The target was the small ribosomal subunit protein bS1 from Pseudomonadota.

Target sequence: MINDLREGQIVDGVVKRIKRYGAFIDLGGLDGLLHITNMSYKRLKHPGEAVKVGDVVRVQILQIDNEFHRLWLGMKQLECDPWERASSRYPIGGKVRGVVTGVTKYGAFVELESGIEGLAHVADMNWSKHFADLSEIVSNFQEVAVVVLQVDTDKRRIRLALCSDG

Starting binder sequence: GESEDEELIDAIARLQYFFNRYRDGGDDDDDDDDEDDLRFFFLQDPEFISYFREAESFYSNPDFSEKFPEAKKDFDFFYAFVFPNR

Predicted starting complex, target first:
Amino acid sequence: MINDLREGQIVDGVVKRIKRYGAFIDLGGLDGLLHITNMSYKRLKHPGEAVKVGDVVRVQILQIDNEFHRLWLGMKQLECDPWERASSRYPIGGKVRGVVTGVTKYGAFVELESGIEGLAHVADMNWSKHFADLSEIVSNFQEVAVVVLQVDTDKRRIRLALCSDG
Amino acid sequence: GESEDEELIDAIARLQYFFNRYRDGGDDDDDDDDEDDLRFFFLQDPEFISYFREAESFYSNPDFSEKFPEAKKDFDFFYAFVFPNR
Repeated sequence: MINDLREGQIVDGVVKRIKRYGAFIDLGGLDGLLHITNMSYKRLKHPGEAVKVGDVVRVQILQIDNEFHRLWLGMKQLECDPWERASSRYPIGGKVRGVVTGVTKYGAFVELESGIEGLAHVADMNWSKHFADLSEIVSNFQEVAVVVLQVDTDKRRIRLALCSDG
Repeated sequence: GESEDEELIDAIARLQYFFNRYRDGGDDDDDDDDEDDLRFFFLQDPEFISYFREAESFYSNPDFSEKFPEAKKDFDFFYAFVFPNR
């Protein structure tokens, strides 16, 4: 059973239980944890967006932790990684449209495509303009135009500047 | 420099985004839950760890604490979450 499993192996399992941080997958008498960050390149709010209890899922064994008797699983590792083409799709200086997925006091997160988000820093905005916080300018789910300032595929980060379209 | 300032603010912004998103996403409510589960979740997220360690390395230089006191306050909050006994 567990002695027959190896890291990197691809197996089928059944979704047994869903928690906010991931799903427990029954691999035939052994349970593994499919962490939410390993379910999809799209940033999920809850594992239920990707799986449901009773689903048969194909997963890769990412890590076997014998100390805690845990198998760490992933689904997204079996998909094409959108970051492989990010530099060619989002060249520096390019103007693209995206959807705001989160607003913090430090900047707005903008989804450019499924699995790729960028950050428009507050520091890249004209701070001399009077506004109380970034939420007065942009809101979640708003479509915005941005300019690509930097792409770091190793860190999976894109830095953006919000455009005024003017 | 200015480039280092932007890197620090990027890391803090991403920590805040991660923290808010995961705290707000708990609708499955098993009762527990427990701070240990949530802490475990963050410690298994390599992006969170990367942002956290990046911000931590900047604050080894006290000049950044003086230059960005609000960001330091937010980082200290995240630090206390990760290491609640210190």

All structures and binding outcomes here were predicted from models of the complex, not measured.

## Design 1: positions 13 and 21

Mutating the binder's alanine 13 to isoleucine and arginine 21 to alanine was predicted to be harmful. In helix 1 of the starting design, Ala13 had rested against target Tyr106, while Arg21 had lain along target Arg43 and hydrogen-bonded to the Leu44 backbone. The mutant could not be placed reliably on the target, so its contacts offered no explanation. The starting design remained the parent.

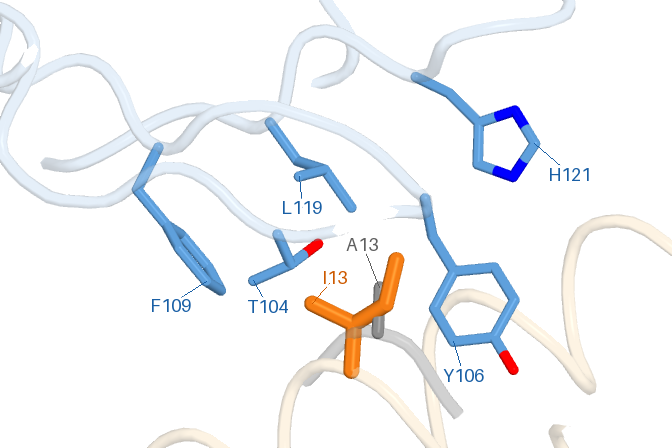
Alanine 13 (gray) to isoleucine (orange), with target residues including Tyr106, Phe109 and Leu119 in blue. Only one of the repeated predictions is pictured each time, with dashes for its possible hydrogen bonds; the description keeps to bonds found in a majority of the models.

## Design 2: positions 6 and 13

Glutamate 6 to aspartate with alanine 13 to valine gave a poorer predicted binder, which was dropped. In the parent's helix 1, Glu6 had formed a salt bridge with target Arg159, despite lying near the like-charged Asp124. Again, no dependable binding arrangement emerged. Both designs so far had put a branched side chain at position 13, suggesting limited room beside target Tyr106, though neither isolated that mutation.

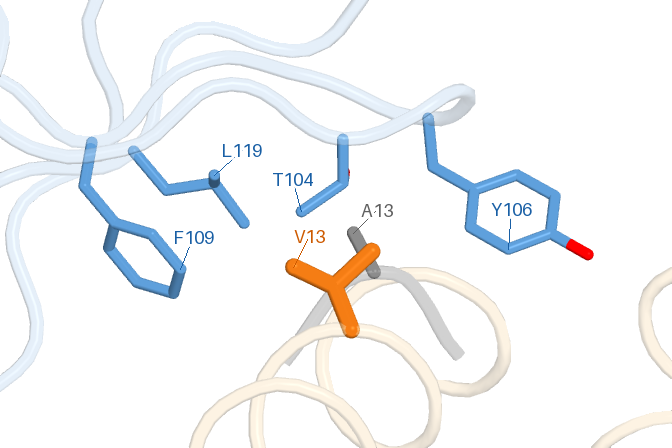
Alanine 13 to valine, with target Thr104, Tyr106, Phe109 and Leu119.

## Design 3: position 12

Isoleucine 12 to methionine was predicted to be helpful, and this design became the parent. Either side chain leaned on target Tyr106, but new packing appeared elsewhere along helix 1, between binder Glu6 and target Arg159 and between binder Ala13 and target Leu119. Flexible, unbranched methionine may have let the helix settle more closely.

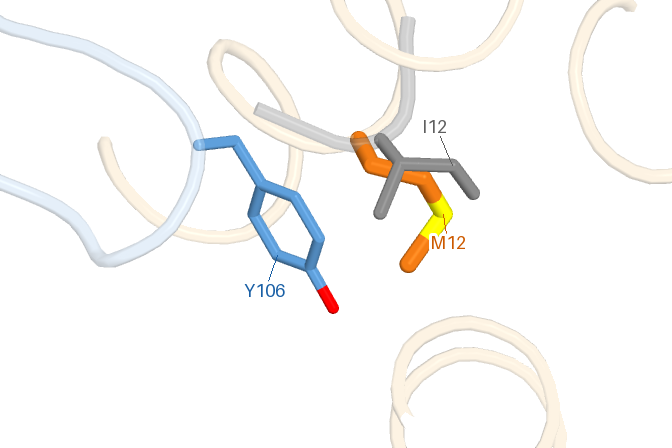
Isoleucine 12 to methionine beside target Tyr106.

## Design 4: position 28

Aspartate 28 to glycine was predicted to be harmless but brought no gain, so it was not kept. This loop aspartate had only grazed target His46, and glycine made no lasting contact. Contacts gained by binder Arg21 and Phe41 made no evident difference.

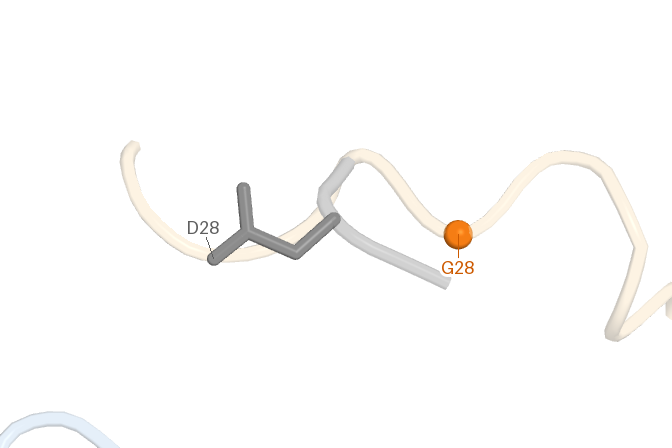
Aspartate 28 to glycine, with the old binder overlaid on the new pose and no target residue close enough to draw.

## Design 5: position 14

Changing arginine 14 to tyrosine produced a better predicted binder and the next parent. This helix 1 arginine had touched target Phe109 and Arg157, bringing two positive charges together. Tyrosine kept both contacts and also reached target Leu119. An uncharged ring probably suited this partly hydrophobic surface while relieving repulsion. Nearby, binder Asp10 switched its salt bridge from target Arg157 to Arg159.

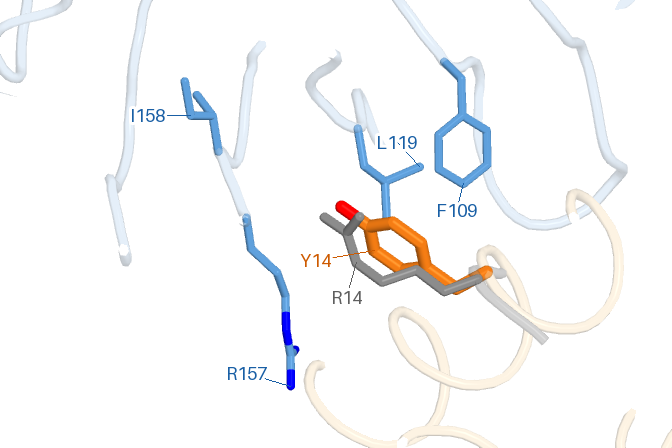
Arginine 14 to tyrosine, with target Phe109, Leu119 and Arg157.

## Design 6: positions 9 and 23

Together, isoleucine 9 to leucine and arginine 23 to glycine were predicted to be harmful, and the parent stood. Leucine met the same target residues as isoleucine (Tyr106, Trp127 and Phe131), and position 23 only brushed target Arg20 either way. Elsewhere, binder Arg21 lost contact with target Lys45, and binder Phe68 with target Trp127. Glycine may have loosened helix 1, but its effect was not isolated.

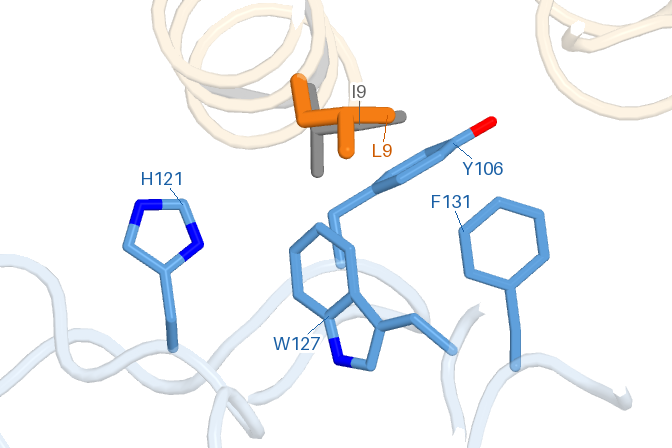
Isoleucine 9 to leucine, with target Tyr106, His121, Trp127 and Phe131.

## Design 7: positions 18, 22 and 54

Phenylalanine 18 to glutamine, tyrosine 22 to glutamine and glutamate 54 to aspartate made a far poorer predicted binder, which was discarded. In helix 1, Phe18 had lain against target Arg43, which glutamine scarcely reached. Position 22 stayed peripheral, and Asp54 in helix 3 preserved the salt bridge to target Arg157. Removing two aromatic rings may have weakened local packing, although the contacts did not fully explain so large a decline.

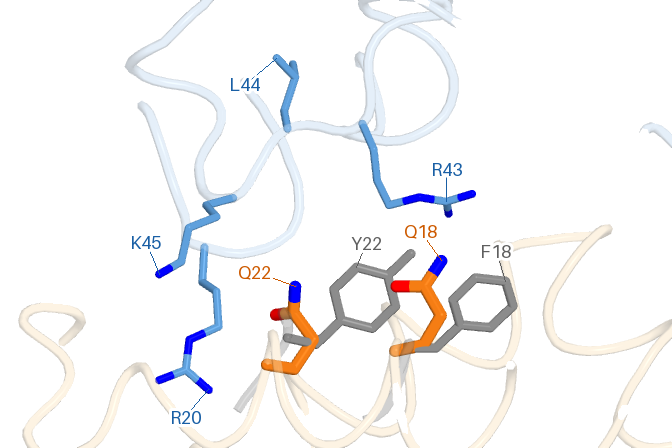
Tyrosine 22 to glutamine and phenylalanine 18 to glutamine, with target Arg20, Arg43 and Lys45.

## Design 8: position 21

On its own, arginine 21 to histidine was predicted to be harmful, so arginine stayed. Histidine still touched target Arg43 and Lys45, but its hydrogen bond went to the backbone of Leu44 instead of Arg43. Binder Tyr14 also lost contact with target Arg157, and binder Asp32 its salt bridge to target Lys19. Arginine's reach may have helped seat helix 1, despite the positive charges nearby.

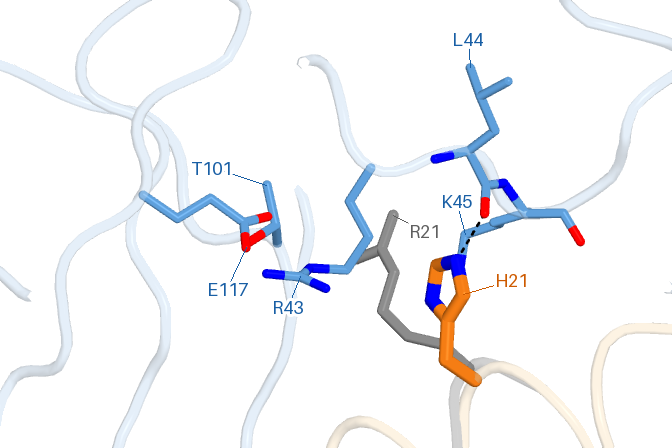
Arginine 21 to histidine, with target Arg43, Leu44 and Lys45.

## Design 9: position 54

Glutamate 54 to glutamine left predicted binding about the same and was not adopted. The salt bridge from helix 3 to target Arg157 became a hydrogen bond, suggesting that a neutral polar partner was sufficient there.

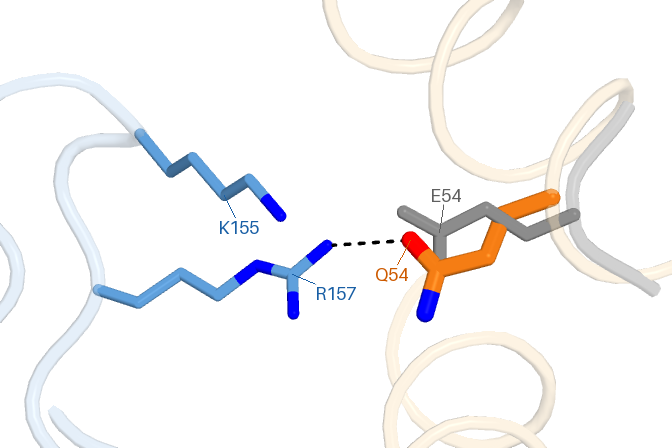
Glutamate 54 to glutamine, with target Lys155 and Arg157.

## Design 10: positions 12, 45 and 54

Combining methionine 12 to phenylalanine, aspartate 45 to tyrosine and glutamate 54 to glutamine yielded a poorer predicted binder, leaving the parent in place. Binder Phe12 still met target Tyr106, loop residue Tyr45 still met target Thr37, and Gln54 hydrogen-bonded to target Arg157. However, binder Asp10 lost its packing with target Leu119 and its salt bridge to Arg159. Since Gln54 alone had been harmless, one or both new rings were the likelier cause.

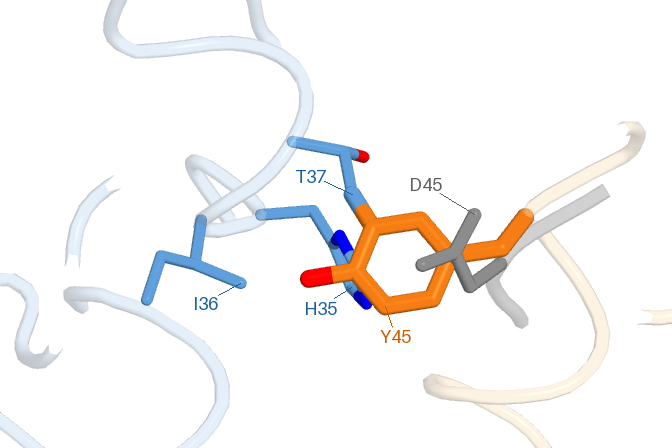
Aspartate 45 to tyrosine, with target His35, Ile36 and Thr37.

## Design 11: positions 41 and 44

Phenylalanine 41 to leucine and glutamine 44 to asparagine were predicted to be helpful as a pair, and both were carried forward. In helix 2, leucine retained the contacts with target Tyr21, His35 and Ile36 and added a hydrogen bond from its backbone to His35. Asparagine touched target Trp72 as well as His35. The smaller side chains may have let this helix fit more snugly, though neither could be credited alone.

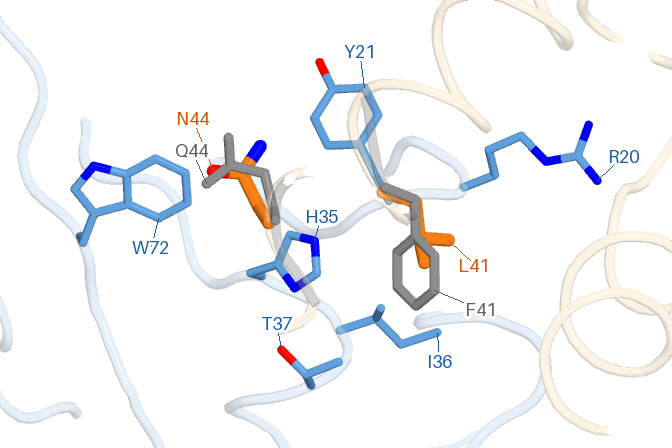
Phenylalanine 41 to leucine and glutamine 44 to asparagine, with target Tyr21, His35, Ile36 and Trp72.

## Design 12: positions 9, 10 and 51

With isoleucine 9 to leucine, aspartate 10 to threonine and tyrosine 51 to asparagine, the design was a better predicted binder and became the parent. Leucine preserved the contacts with target Tyr106 and His121. Threonine gave up aspartate's hydrogen bond to target His121 and salt bridge to Arg159, instead nestling against Arg157 as well as Leu119. In helix 3, asparagine kept tyrosine's hydrogen bond to target Arg157 without its packing. A better fit around that arginine was plausible, but the contacts did not clearly account for the gain.

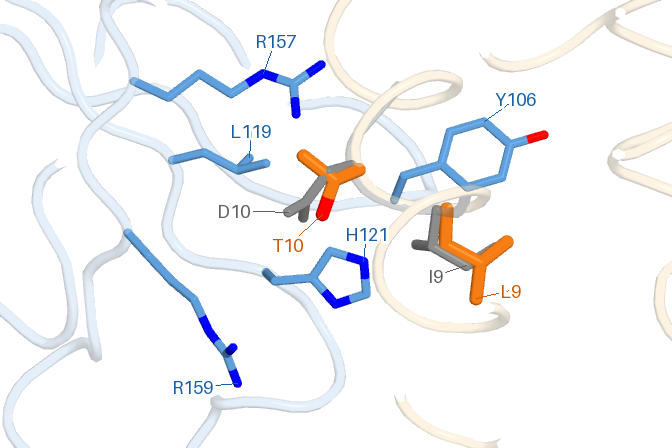
Aspartate 10 to threonine and isoleucine 9 to leucine, with target Tyr106, Leu119, His121 and Arg157.

## Design 13: position 80

Alanine 80 to serine was predicted to be neutral and was not retained. Neither residue at this helix 5 position made sustained contact with the target, which probably explained the tolerance.

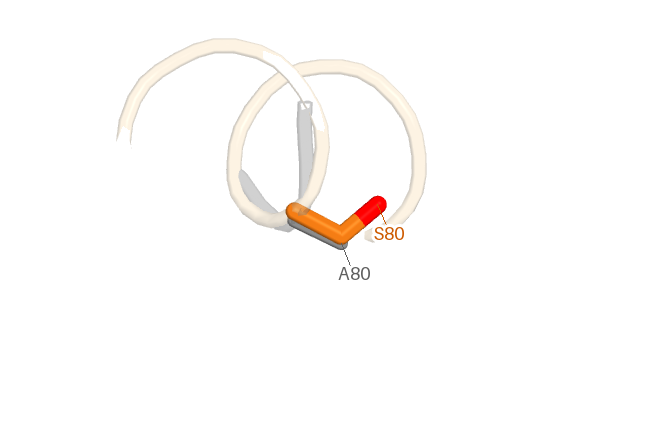
Alanine 80 to serine, with no target residue near enough to show.

## Design 14: positions 14, 24 and 45

Tyrosine 14 to aspartate, aspartate 24 to tryptophan and aspartate 45 to histidine were together predicted to be very harmful, and none was kept. Binder Asp14 formed salt bridges with target Arg43 and Arg157 and still touched Phe109, but lost tyrosine's packing against Leu119 and Arg157. Position 24 stayed off the interface, and position 45 stayed against target Thr37. Losing the ring at 14 was the likeliest cause, though it was not tested alone.

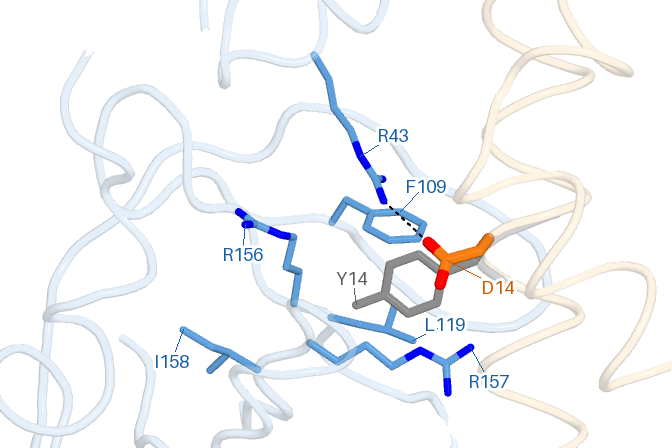
Tyrosine 14 to aspartate, with target Arg43, Phe109, Leu119 and Arg157.

## Design 15: position 18

Phenylalanine 18 to leucine gave a comparable predicted binder, so the parent was unchanged. Leucine maintained the packing against target Arg43 that glutamine had largely lost in design 7. The position therefore seemed to need hydrophobic bulk more than an aromatic ring.

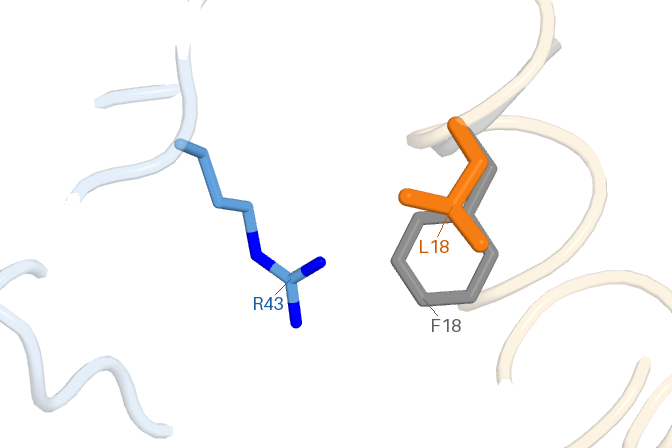
Phenylalanine 18 to leucine beside target Arg43.

## Design 16: positions 21, 38 and 54

Arginine 21 to alanine, leucine 38 to glutamine and glutamate 54 to tryptophan resulted in a poorer predicted binder, which was set aside. Alanine lost arginine's hydrogen bonds to the target backbone at Arg43 and Thr101, along with most of its packing. In helix 2, glutamine only skimmed target Arg20, where leucine had rested. Tryptophan lay against target Arg157 but forfeited the salt bridges to it and Lys155. Any of these losses could have contributed.

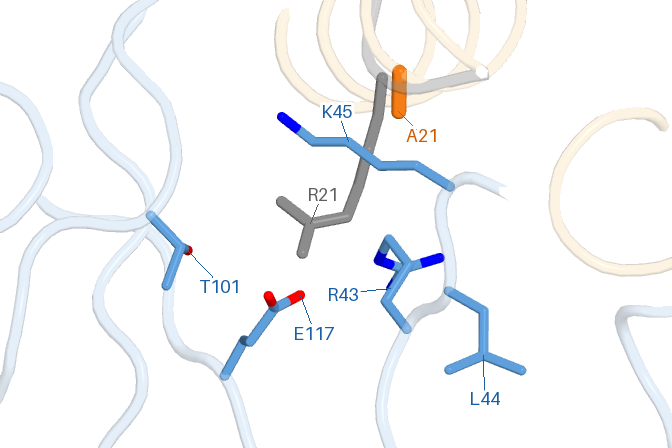
Arginine 21 to alanine, with target Arg43, Lys45 and Thr101.

## Design 17: positions 27, 38 and 74

Aspartate 27 to proline, leucine 38 to isoleucine and aspartate 74 to glutamate were predicted to be harmless, without displacing the parent. Loop position 27 remained marginal, and isoleucine kept the contact with target Arg20. In helix 5, glutamate retained the hydrogen bond to target Tyr106 but lost the salt bridge to Lys105, which appeared dispensable in this combination.

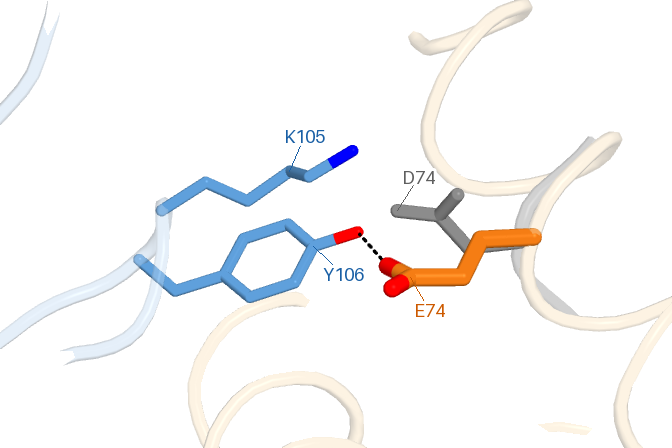
Aspartate 74 to glutamate, with target Lys105 and Tyr106.

## Design 18: positions 24 and 45

Aspartate 24 to proline with aspartate 45 to serine made little difference to predicted binding, and neither was kept. Proline came within glancing reach of target Arg20, while serine traded aspartate's packing against target Thr37 for faint contacts with His35 and Thr37. Proline often disrupts helices, but may have been tolerated this late in helix 1.

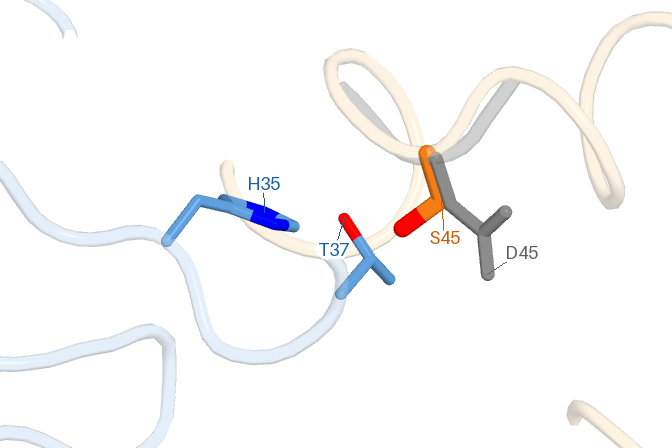
Aspartate 45 to serine, with target His35 and Thr37.

## The final design and the target's preferences

Design 12 was the best overall, a far better predicted binder than the start, with a confidently modeled interface. It carried isoleucine 9 to leucine, aspartate 10 to threonine, isoleucine 12 to methionine, arginine 14 to tyrosine, phenylalanine 41 to leucine, glutamine 44 to asparagine and tyrosine 51 to asparagine.

Final binder sequence: GESEDEELLTAMAYLQYFFNRYRDGGDDDDDDDDEDDLRFLFLNDPEFISNFREAESFYSNPDFSEKFPEAKKDFDFFYAFVFPNR

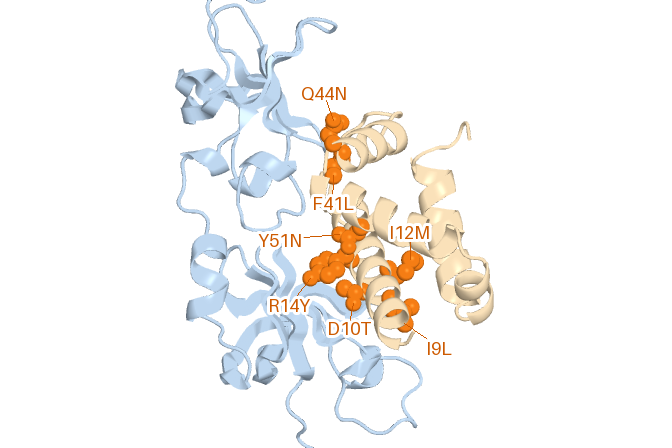
The final complex, with the target pale blue, the binder pale orange and side chains that differ from the start as orange spheres.

The predictions favored a largely uncharged face on helix 1 against target Tyr106, Phe109 and Leu119. Binder Met12 and Tyr14 each helped as single mutations, and Leu9, Thr10 and the small Ala13 packed alongside them. Binder Tyr17, never varied, hydrogen-bonded to target Thr101 and Glu117. Beside target Arg43, the models favored a hydrophobic residue at binder position 18 and a long arginine at 21 reaching the target backbone.

In helix 2, the preferred pair was Leu41 and Asn44 around target His35, with binder Leu38 and Phe40 adding hydrophobic packing. In helix 3, polar residues at 51 and 54 suited target Arg157, and the charge at 54 appeared optional.

The predictions disfavored histidine at binder position 21 and arginine at 14. Less certainly, because the mutations came in groups, they argued against branching at 13, aspartate at 14, glutamines at 18 and 22, alanine at 21, glycine at 23, and large rings at 12, 45 or 54. Although the target site was rich in positive charge, the predictions favored well-fitted packing and hydrogen bonds over simply adding salt bridges.